Client: The target is the Tlp homolog protein from Bacillota: MAKPDNRADNEVHLQNHIDHTLANLREAEDYLDDHADEIPSDEKQAIEAKNDRRKSSINAFIAEKKDEARR

The starting antibody Fv, with heavy (HC) and light (LC) chains each numbered sequentially, is: VH: EVQLVQSGAEVKKPGSSVKVSCKASGGIFSYLAISWVRQAPGQGLEWMGVIRISRGTINYAQKFQGRVTITADESTSTAYMELSSLRSEDTAVYYCARGFIFAEFDFGFIYWGQGTLVTVSS VL: NFMLTQPHSVSESPGKTVTISCTRSSGDIGDAEVQWYQQRPGSAPTTVIYDNSWRPSGVPDRFSGSIDSSSNSASLTISGLKTEDEADYYCQSADDDKNLVVFGGGTKLTVL

Consultant: All the structures and binding effects here are computed, and none is measured.

Client: The first trial pairs HC Ala103Lys with HC Glu104Arg in CDR-H3. The alanine rests on target Asn24, and the glutamate makes a backbone hydrogen bond to target Glu27, despite their like charges. Worth it?

Consultant: Probably not; binding is predicted to fall. No reliable bound arrangement emerges, so contacts cannot explain why. The starting design remains the incumbent.

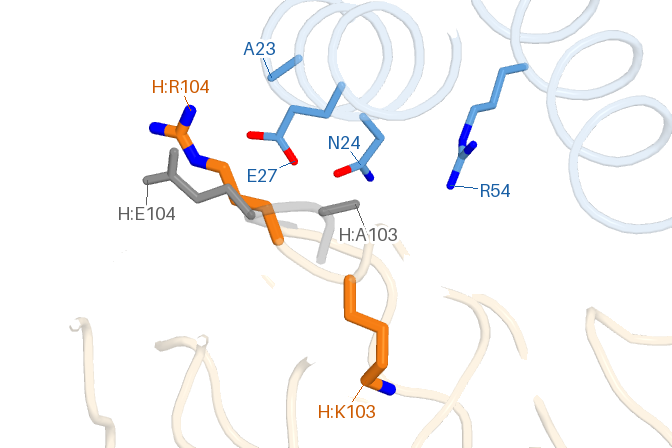
HC Ala103Lys and Glu104Arg near target Asn24 and Glu27, with old side chains gray, new ones orange and target residues blue. In every panel, a dashed line is a polar contact in that particular model; some don't hold up in repeat predictions, and the text doesn't count them.

Client: Say we engineer in HC Phe100Tyr and Phe102Ala. In CDR-H3, the first ring lies against target Glu43, Ala46 and Ile47, the second against target Glu27. Gain, loss or no real change?

Consultant: A predicted gain, and both mutations join the incumbent. The tyrosine keeps the same partners, the alanine only grazes target Glu27, and LC Glu33 gains a salt bridge to target Lys50. The ring at HC 102 seems dispensable, but either mutation could account for the improvement.

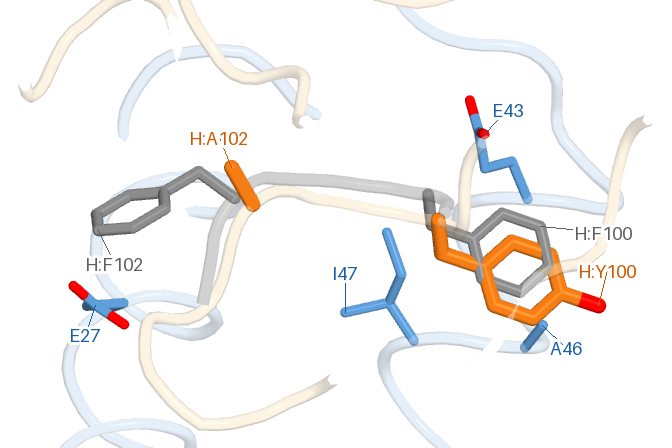
HC Phe100Tyr and Phe102Ala with target Glu27, Glu43, Ala46 and Ile47.

Client: HC Ala103 sits on target Asn24, while LC Asp97 in CDR-L3 just brushes target Asn16 and His20. Would HC Ala103Arg with LC Asp97Tyr be a step backward?

Consultant: Yes, predicted binding worsens. The arginine forms a salt bridge with target Glu27 and the tyrosine meets target Asn16. However, HC Glu104 loses its backbone bond to target Glu27, and HC Phe105 leaves target Ala23. A long side chain at HC 103 may unsettle its neighbors, though neither trial changes it alone.

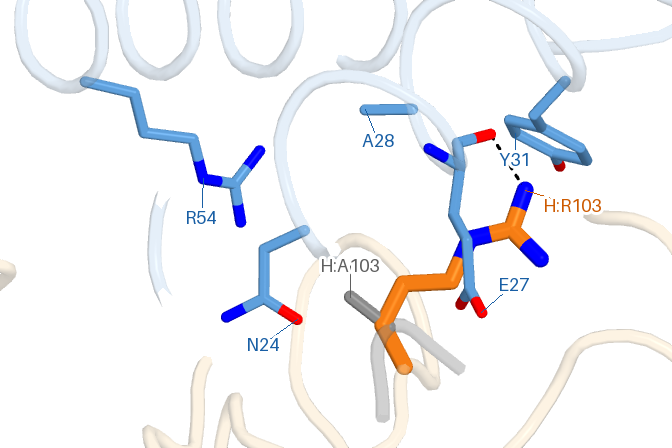
HC Ala103Arg among target Asn24, Glu27, Tyr31 and Arg54.

Client: Could HC Glu104Gln boost binding? In the incumbent, this glutamate has backbone hydrogen bonds to target Asn24 and Glu27, with its charge close to the latter's.

Consultant: No, binding is expected to stay level, so the incumbent stands. Glutamine keeps those bonds and removes the like-charge pairing, which suggests the repulsion costs little.

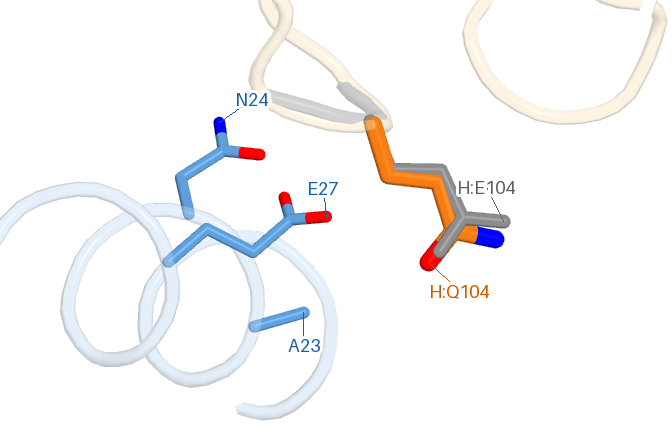
HC Glu104Gln beside target Ala23, Asn24 and Glu27.

Client: HC Arg98, at the base of CDR-H3, forms a salt bridge with target Glu43. Is HC Arg98Asn harmful or helpful?

Consultant: Very harmful, according to the prediction. The modelled complex is too uncertain to describe new contacts. Short, neutral asparagine cannot replace the salt bridge, and the arginine may also support the loop's shape.

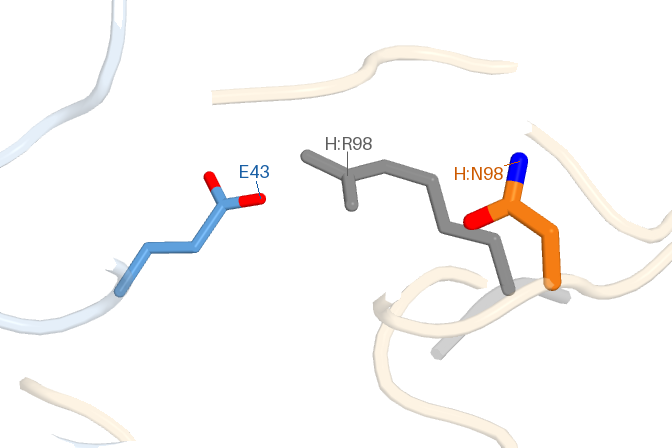
HC Arg98Asn and target Glu43.

Client: I'm thinking about HC Tyr31Thr in CDR-H1, where the ring leans on the target's own Tyr31 and His35. Worth it?

Consultant: Not for binding; no real change is expected, and the tyrosine stays. Threonine still touches target Tyr31 but not His35, so that contact appears to add little.

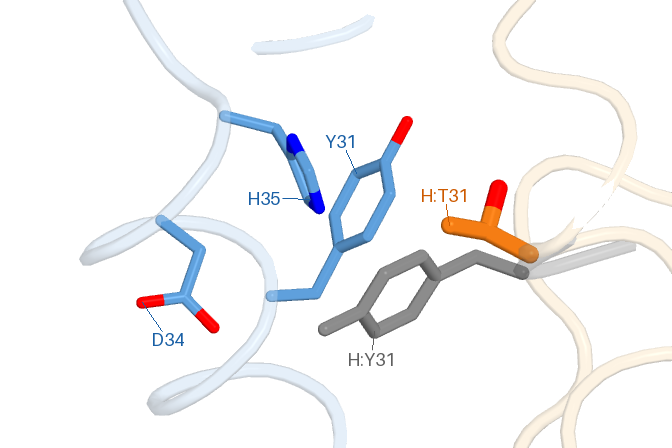
HC Tyr31Thr facing target Tyr31, Asp34 and His35.

Client: Say we make HC Phe105Thr. This CDR-H3 residue covers target His20 and Ala23 and has a backbone hydrogen bond to target Asn24. Gain, loss or neither?

Consultant: A predicted loss. Threonine hydrogen-bonds to target Asn24 but gives up the ring's packing. A small polar group probably cannot replace a broad surface laid against the helix.

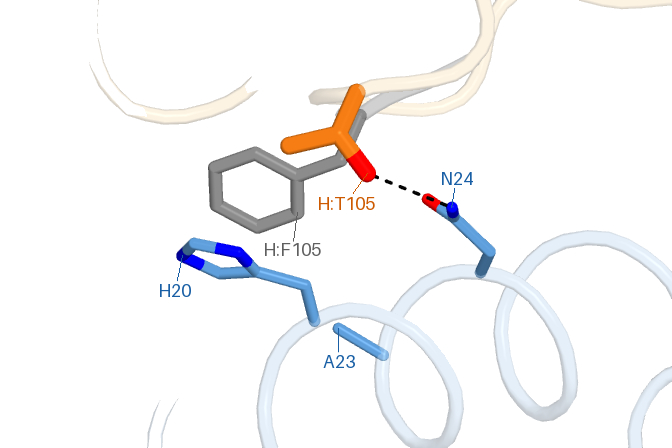
HC Phe105Thr with target His20, Ala23 and Asn24.

Client: Would HC Asp106Asn with LC Asp51Glu be a step backward? The CDR-H3 aspartate forms salt bridges with target Lys50 and Arg54. The CDR-L2 aspartate touches target Lys50 and pairs with target Arg53.

Consultant: Yes, a large one in predicted binding. LC Glu51 bridges to both target Lys50 and Arg53, but HC Asn106 hardly reaches that lysine and loses target Arg54. Removing the charge at HC 106 is the likelier cause, although the mutations are not separated.

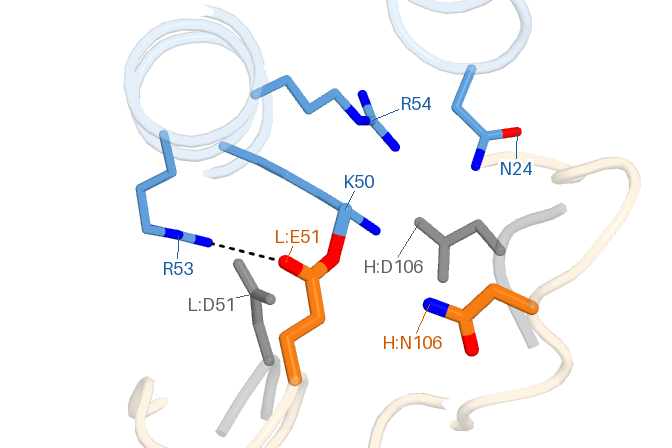
HC Asp106Asn and LC Asp51Glu around target Lys50, Arg53 and Arg54.

Client: Could HC Ile28Gln with HC Tyr100Asn strengthen binding? The CDR-H1 isoleucine contacts target His35 and Glu38, and the tyrosine lies across target Glu43, Ala46 and Ile47.

Consultant: No, the pair is predicted to weaken it. Glutamine touches target Tyr31 and His35, with a backbone hydrogen bond to the former and a hydrogen bond to target Glu38. Asparagine retains only target Ile47. Lost aromatic packing may outweigh the polar bonds, but either mutation could contribute.

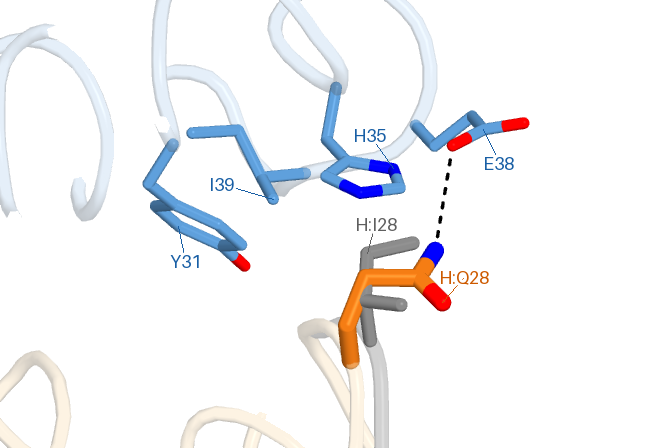
HC Ile28Gln near target Tyr31, His35, Glu38 and Ile39.

Client: LC Tyr50, a framework residue, rests against target Lys50. Is LC Tyr50Glu harmful or helpful?

Consultant: Helpful, by prediction, and it enters the incumbent. Glutamate makes salt bridges with target Lys50 and Arg53. That lysine also gains a bridge from LC Asp51 and packing from HC Tyr100, while losing its bridge to LC Glu33. This basic patch seems to prefer a complementary charge to a ring here.

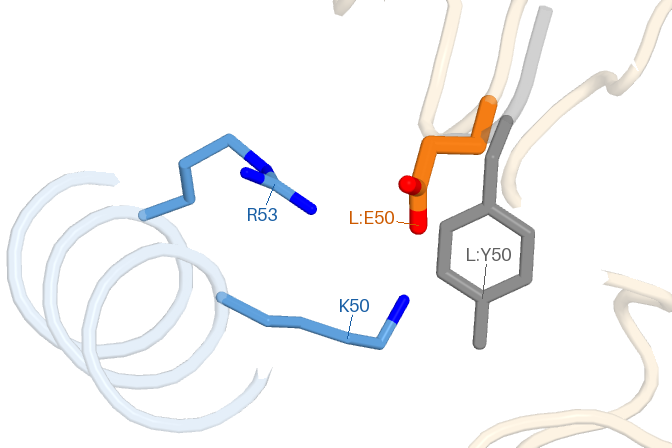
LC Tyr50Glu beside target Lys50 and Arg53.

Client: How about HC Ile101Asn with HC Asp106Arg? The CDR-H3 isoleucine nestles against target Ala28 and Tyr31, and the aspartate pairs with target Lys50 and Arg54. Worth it?

Consultant: Probably not; binding is predicted to fall sharply. Asparagine keeps only target Tyr31, while arginine loses the salt bridges and merely skims target His20 and Asn24. Reversing a charge beside the basic patch is plausibly costly, echoing the trial with HC Asp106Asn, though lost hydrophobic contact may share the blame.

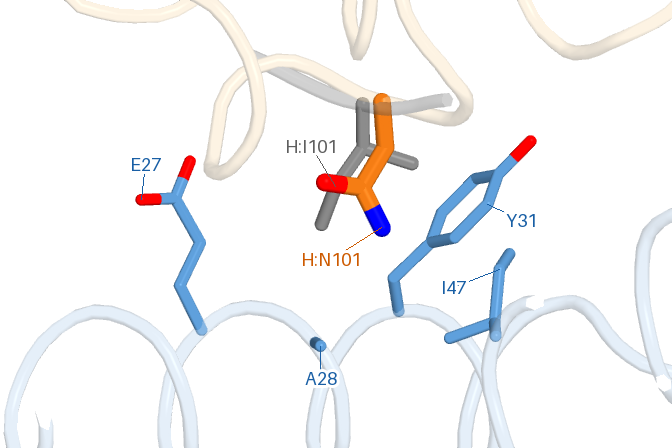
HC Ile101Asn among target Glu27, Ala28, Tyr31 and Ile47.

Client: Say we introduce LC Asp28Arg in CDR-L1, where the aspartate has no lasting contact with the target. Gain, loss or no real change?

Consultant: A computed gain, making this the incumbent. Arginine lies along target Asp9, Asn10 and His13, forming a salt bridge with the aspartate and a hydrogen bond with the asparagine. Elsewhere, LC Glu33 gains a hydrogen bond to target His17 as LC Asp31 loses one. Arginine's reach and positive charge probably extend the interface.

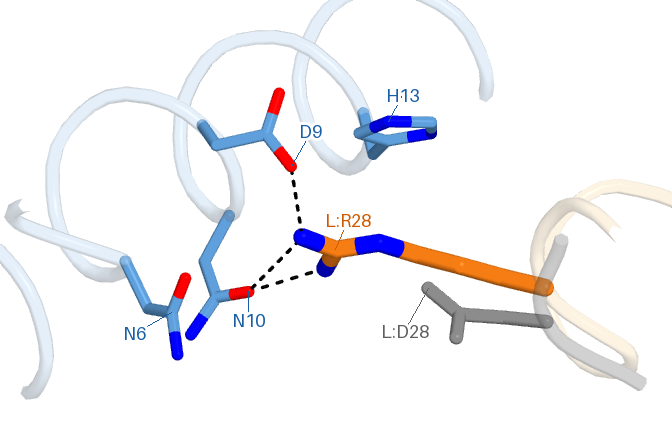
LC Asp28Arg with target Asn6, Asp9, Asn10 and His13.

Client: Would HC Tyr31Arg be a step backward? The tyrosine now touches target Tyr31 and His35 and hydrogen-bonds to that histidine.

Consultant: No, more like standing still in predicted binding, so the incumbent holds. Arginine keeps target Tyr31 and forms salt bridges with target Asp30 and Asp34. These may only repay the cost of taking charged groups out of water. Given the threonine result too, the position looks tolerant.

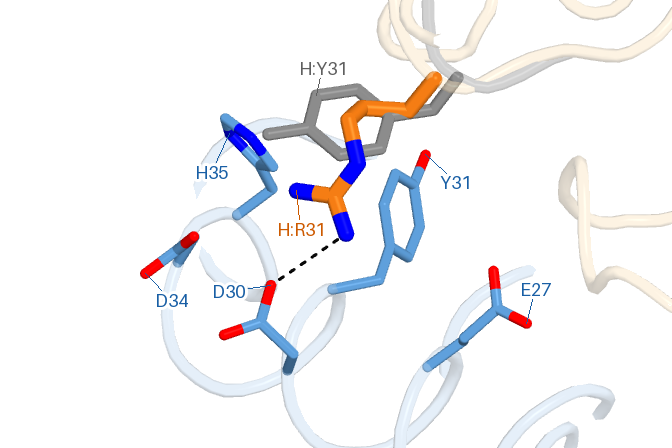
HC Tyr31Arg facing target Asp30, Tyr31, Asp34 and His35.

Client: Could HC Phe105Tyr boost binding? The phenylalanine still lies over target His20 and Ala23, with its backbone bond to target Asn24.

Consultant: No, modelled binding stays level, and phenylalanine is retained. Tyrosine reproduces those contacts, suggesting that the ring does the work and the hydroxyl adds little.

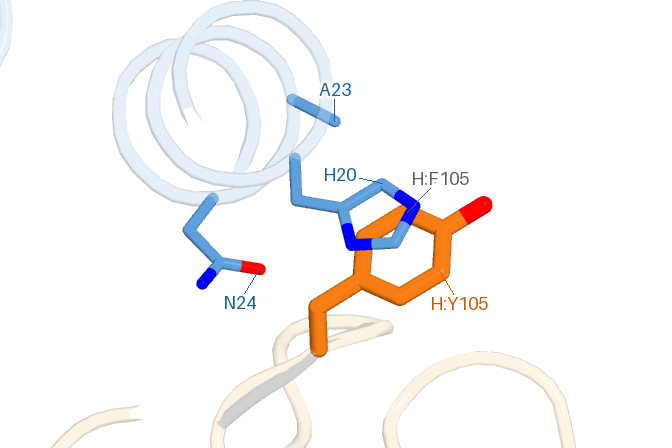
HC Phe105Tyr beside target His20, Ala23 and Asn24.

Client: And HC Phe105Asn, replacing that same ring over target His20 and Ala23: harmful or helpful?

Consultant: Harmful, the prediction says. Asparagine touches target His20 but loses target Ala23 and the backbone bond to target Asn24, although HC Glu104 picks up such a bond. Alongside threonine and tyrosine, this points to a preference for an aromatic side chain.

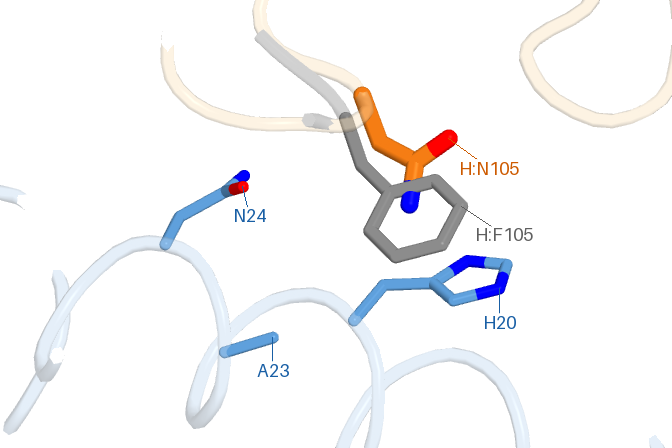
HC Phe105Asn near target His20, Ala23 and Asn24.

Client: I'm considering HC Gly26Ala in CDR-H1. The glycine makes only glancing contact with target Pro40 and Glu43. Worth it?

Consultant: Not for binding; no change is expected, so it is not kept. Alanine finds no stable partner. HC Glu1 loses target Pro40, and HC Ile28 its backbone bond to target Tyr31, apparently at little cost.

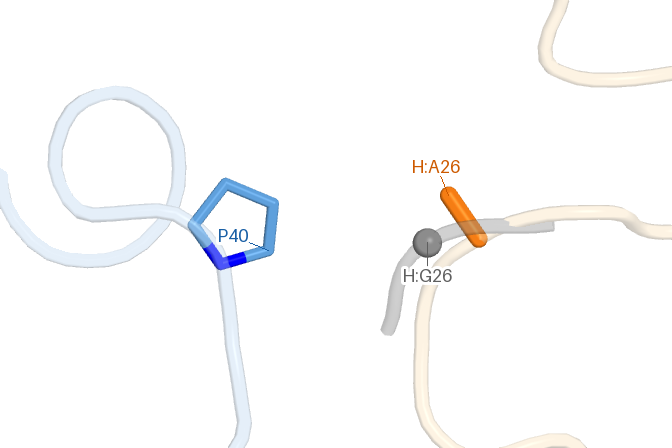
HC Gly26Ala and target Pro40.

Client: Say we combine HC Ile28Trp and LC Asp31Tyr. The isoleucine fits against target Tyr31, His35, Glu38 and Ile39, with that backbone bond. The CDR-L1 aspartate touches and hydrogen-bonds to target His13. Gain, loss or neither?

Consultant: A predicted loss. Tryptophan drops target Ile39 and the backbone bond. Tyrosine instead meets target Leu14, His17 and Phe61 and hydrogen-bonds to target Glu64. LC Arg28 gains a bridge to that glutamate but leaves target His13. The bulkier residues may displace both loops, though their separate effects are unknown.

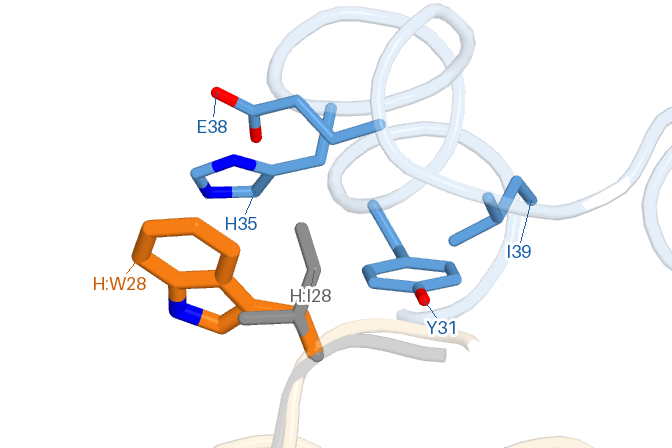
HC Ile28Trp among target Tyr31, His35, Glu38 and Ile39.

Client: LC Asp96 in CDR-L3 sits against target His20 and hydrogen-bonds to it. Would LC Asp96Ile be a step backward?

Consultant: No, predicted binding hardly moves, and the incumbent stays. Isoleucine scarcely reaches target His20, LC Asp97 loses its bond to that histidine, and LC Glu50 loses its bridge to target Lys50. The contacts do not explain why these losses are tolerated.

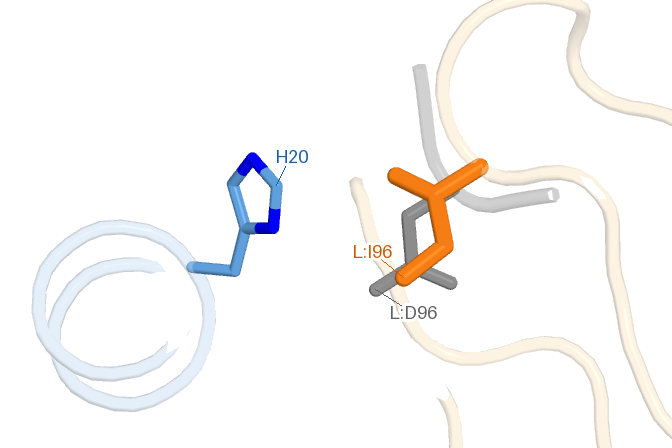
LC Asp96Ile beside target His20.

Client: Which design comes out best overall?

Consultant: The one carrying HC Phe100Tyr, HC Phe102Ala, LC Tyr50Glu and LC Asp28Arg, which is predicted to bind far better than the start, with a confidently modelled interface. Its sequence is: VH: EVQLVQSGAEVKKPGSSVKVSCKASGGIFSYLAISWVRQAPGQGLEWMGVIRISRGTINYAQKFQGRVTITADESTSTAYMELSSLRSEDTAVYYCARGYIAAEFDFGFIYWGQGTLVTVSS VL: NFMLTQPHSVSESPGKTVTISCTRSSGRIGDAEVQWYQQRPGSAPTTVIEDNSWRPSGVPDRFSGSIDSSSNSASLTISGLKTEDEADYYCQSADDDKNLVVFGGGTKLTVL

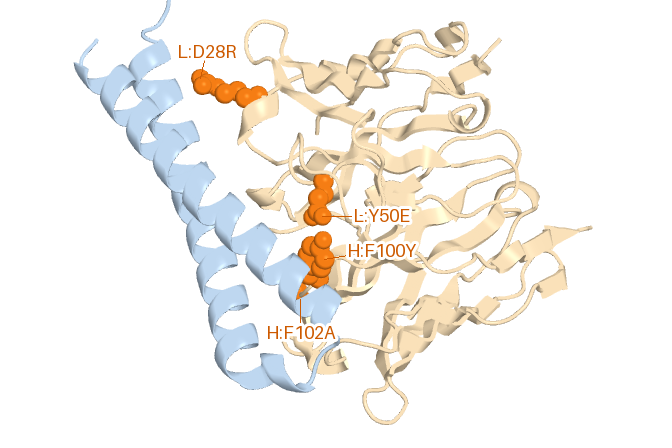
The whole final complex, with the target pale blue, the binder pale orange and side chains that differ from the start as orange spheres.

Client: So what does this target want from a binder?

Consultant: The predictions favor charges matched to each patch. Acidic side chains at HC 106, LC 50 and LC 51 face target Lys50, Arg53 and Arg54. Arginine suits HC 98, opposite target Glu43, and LC 28, where it reaches target Asp9.

They also favor phenylalanine or tyrosine at HC 105, over target His20 and Ala23. Tyrosine at HC 100, isoleucines at HC 28 and 101, and alanine at HC 103 look worth keeping, though that evidence comes from paired mutations. HC 26, HC 31 and LC 96 tolerate the replacements tried, and HC 104 accepts glutamine.

For predicted binding, avoid removing HC Arg98 or putting a small polar residue at HC 105. Be wary, too, of neutralizing or reversing HC Asp106, or crowding HC 103 with a long basic side chain. An added salt bridge does not guarantee a gain, so judge it together with the packing and backbone bonds it displaces.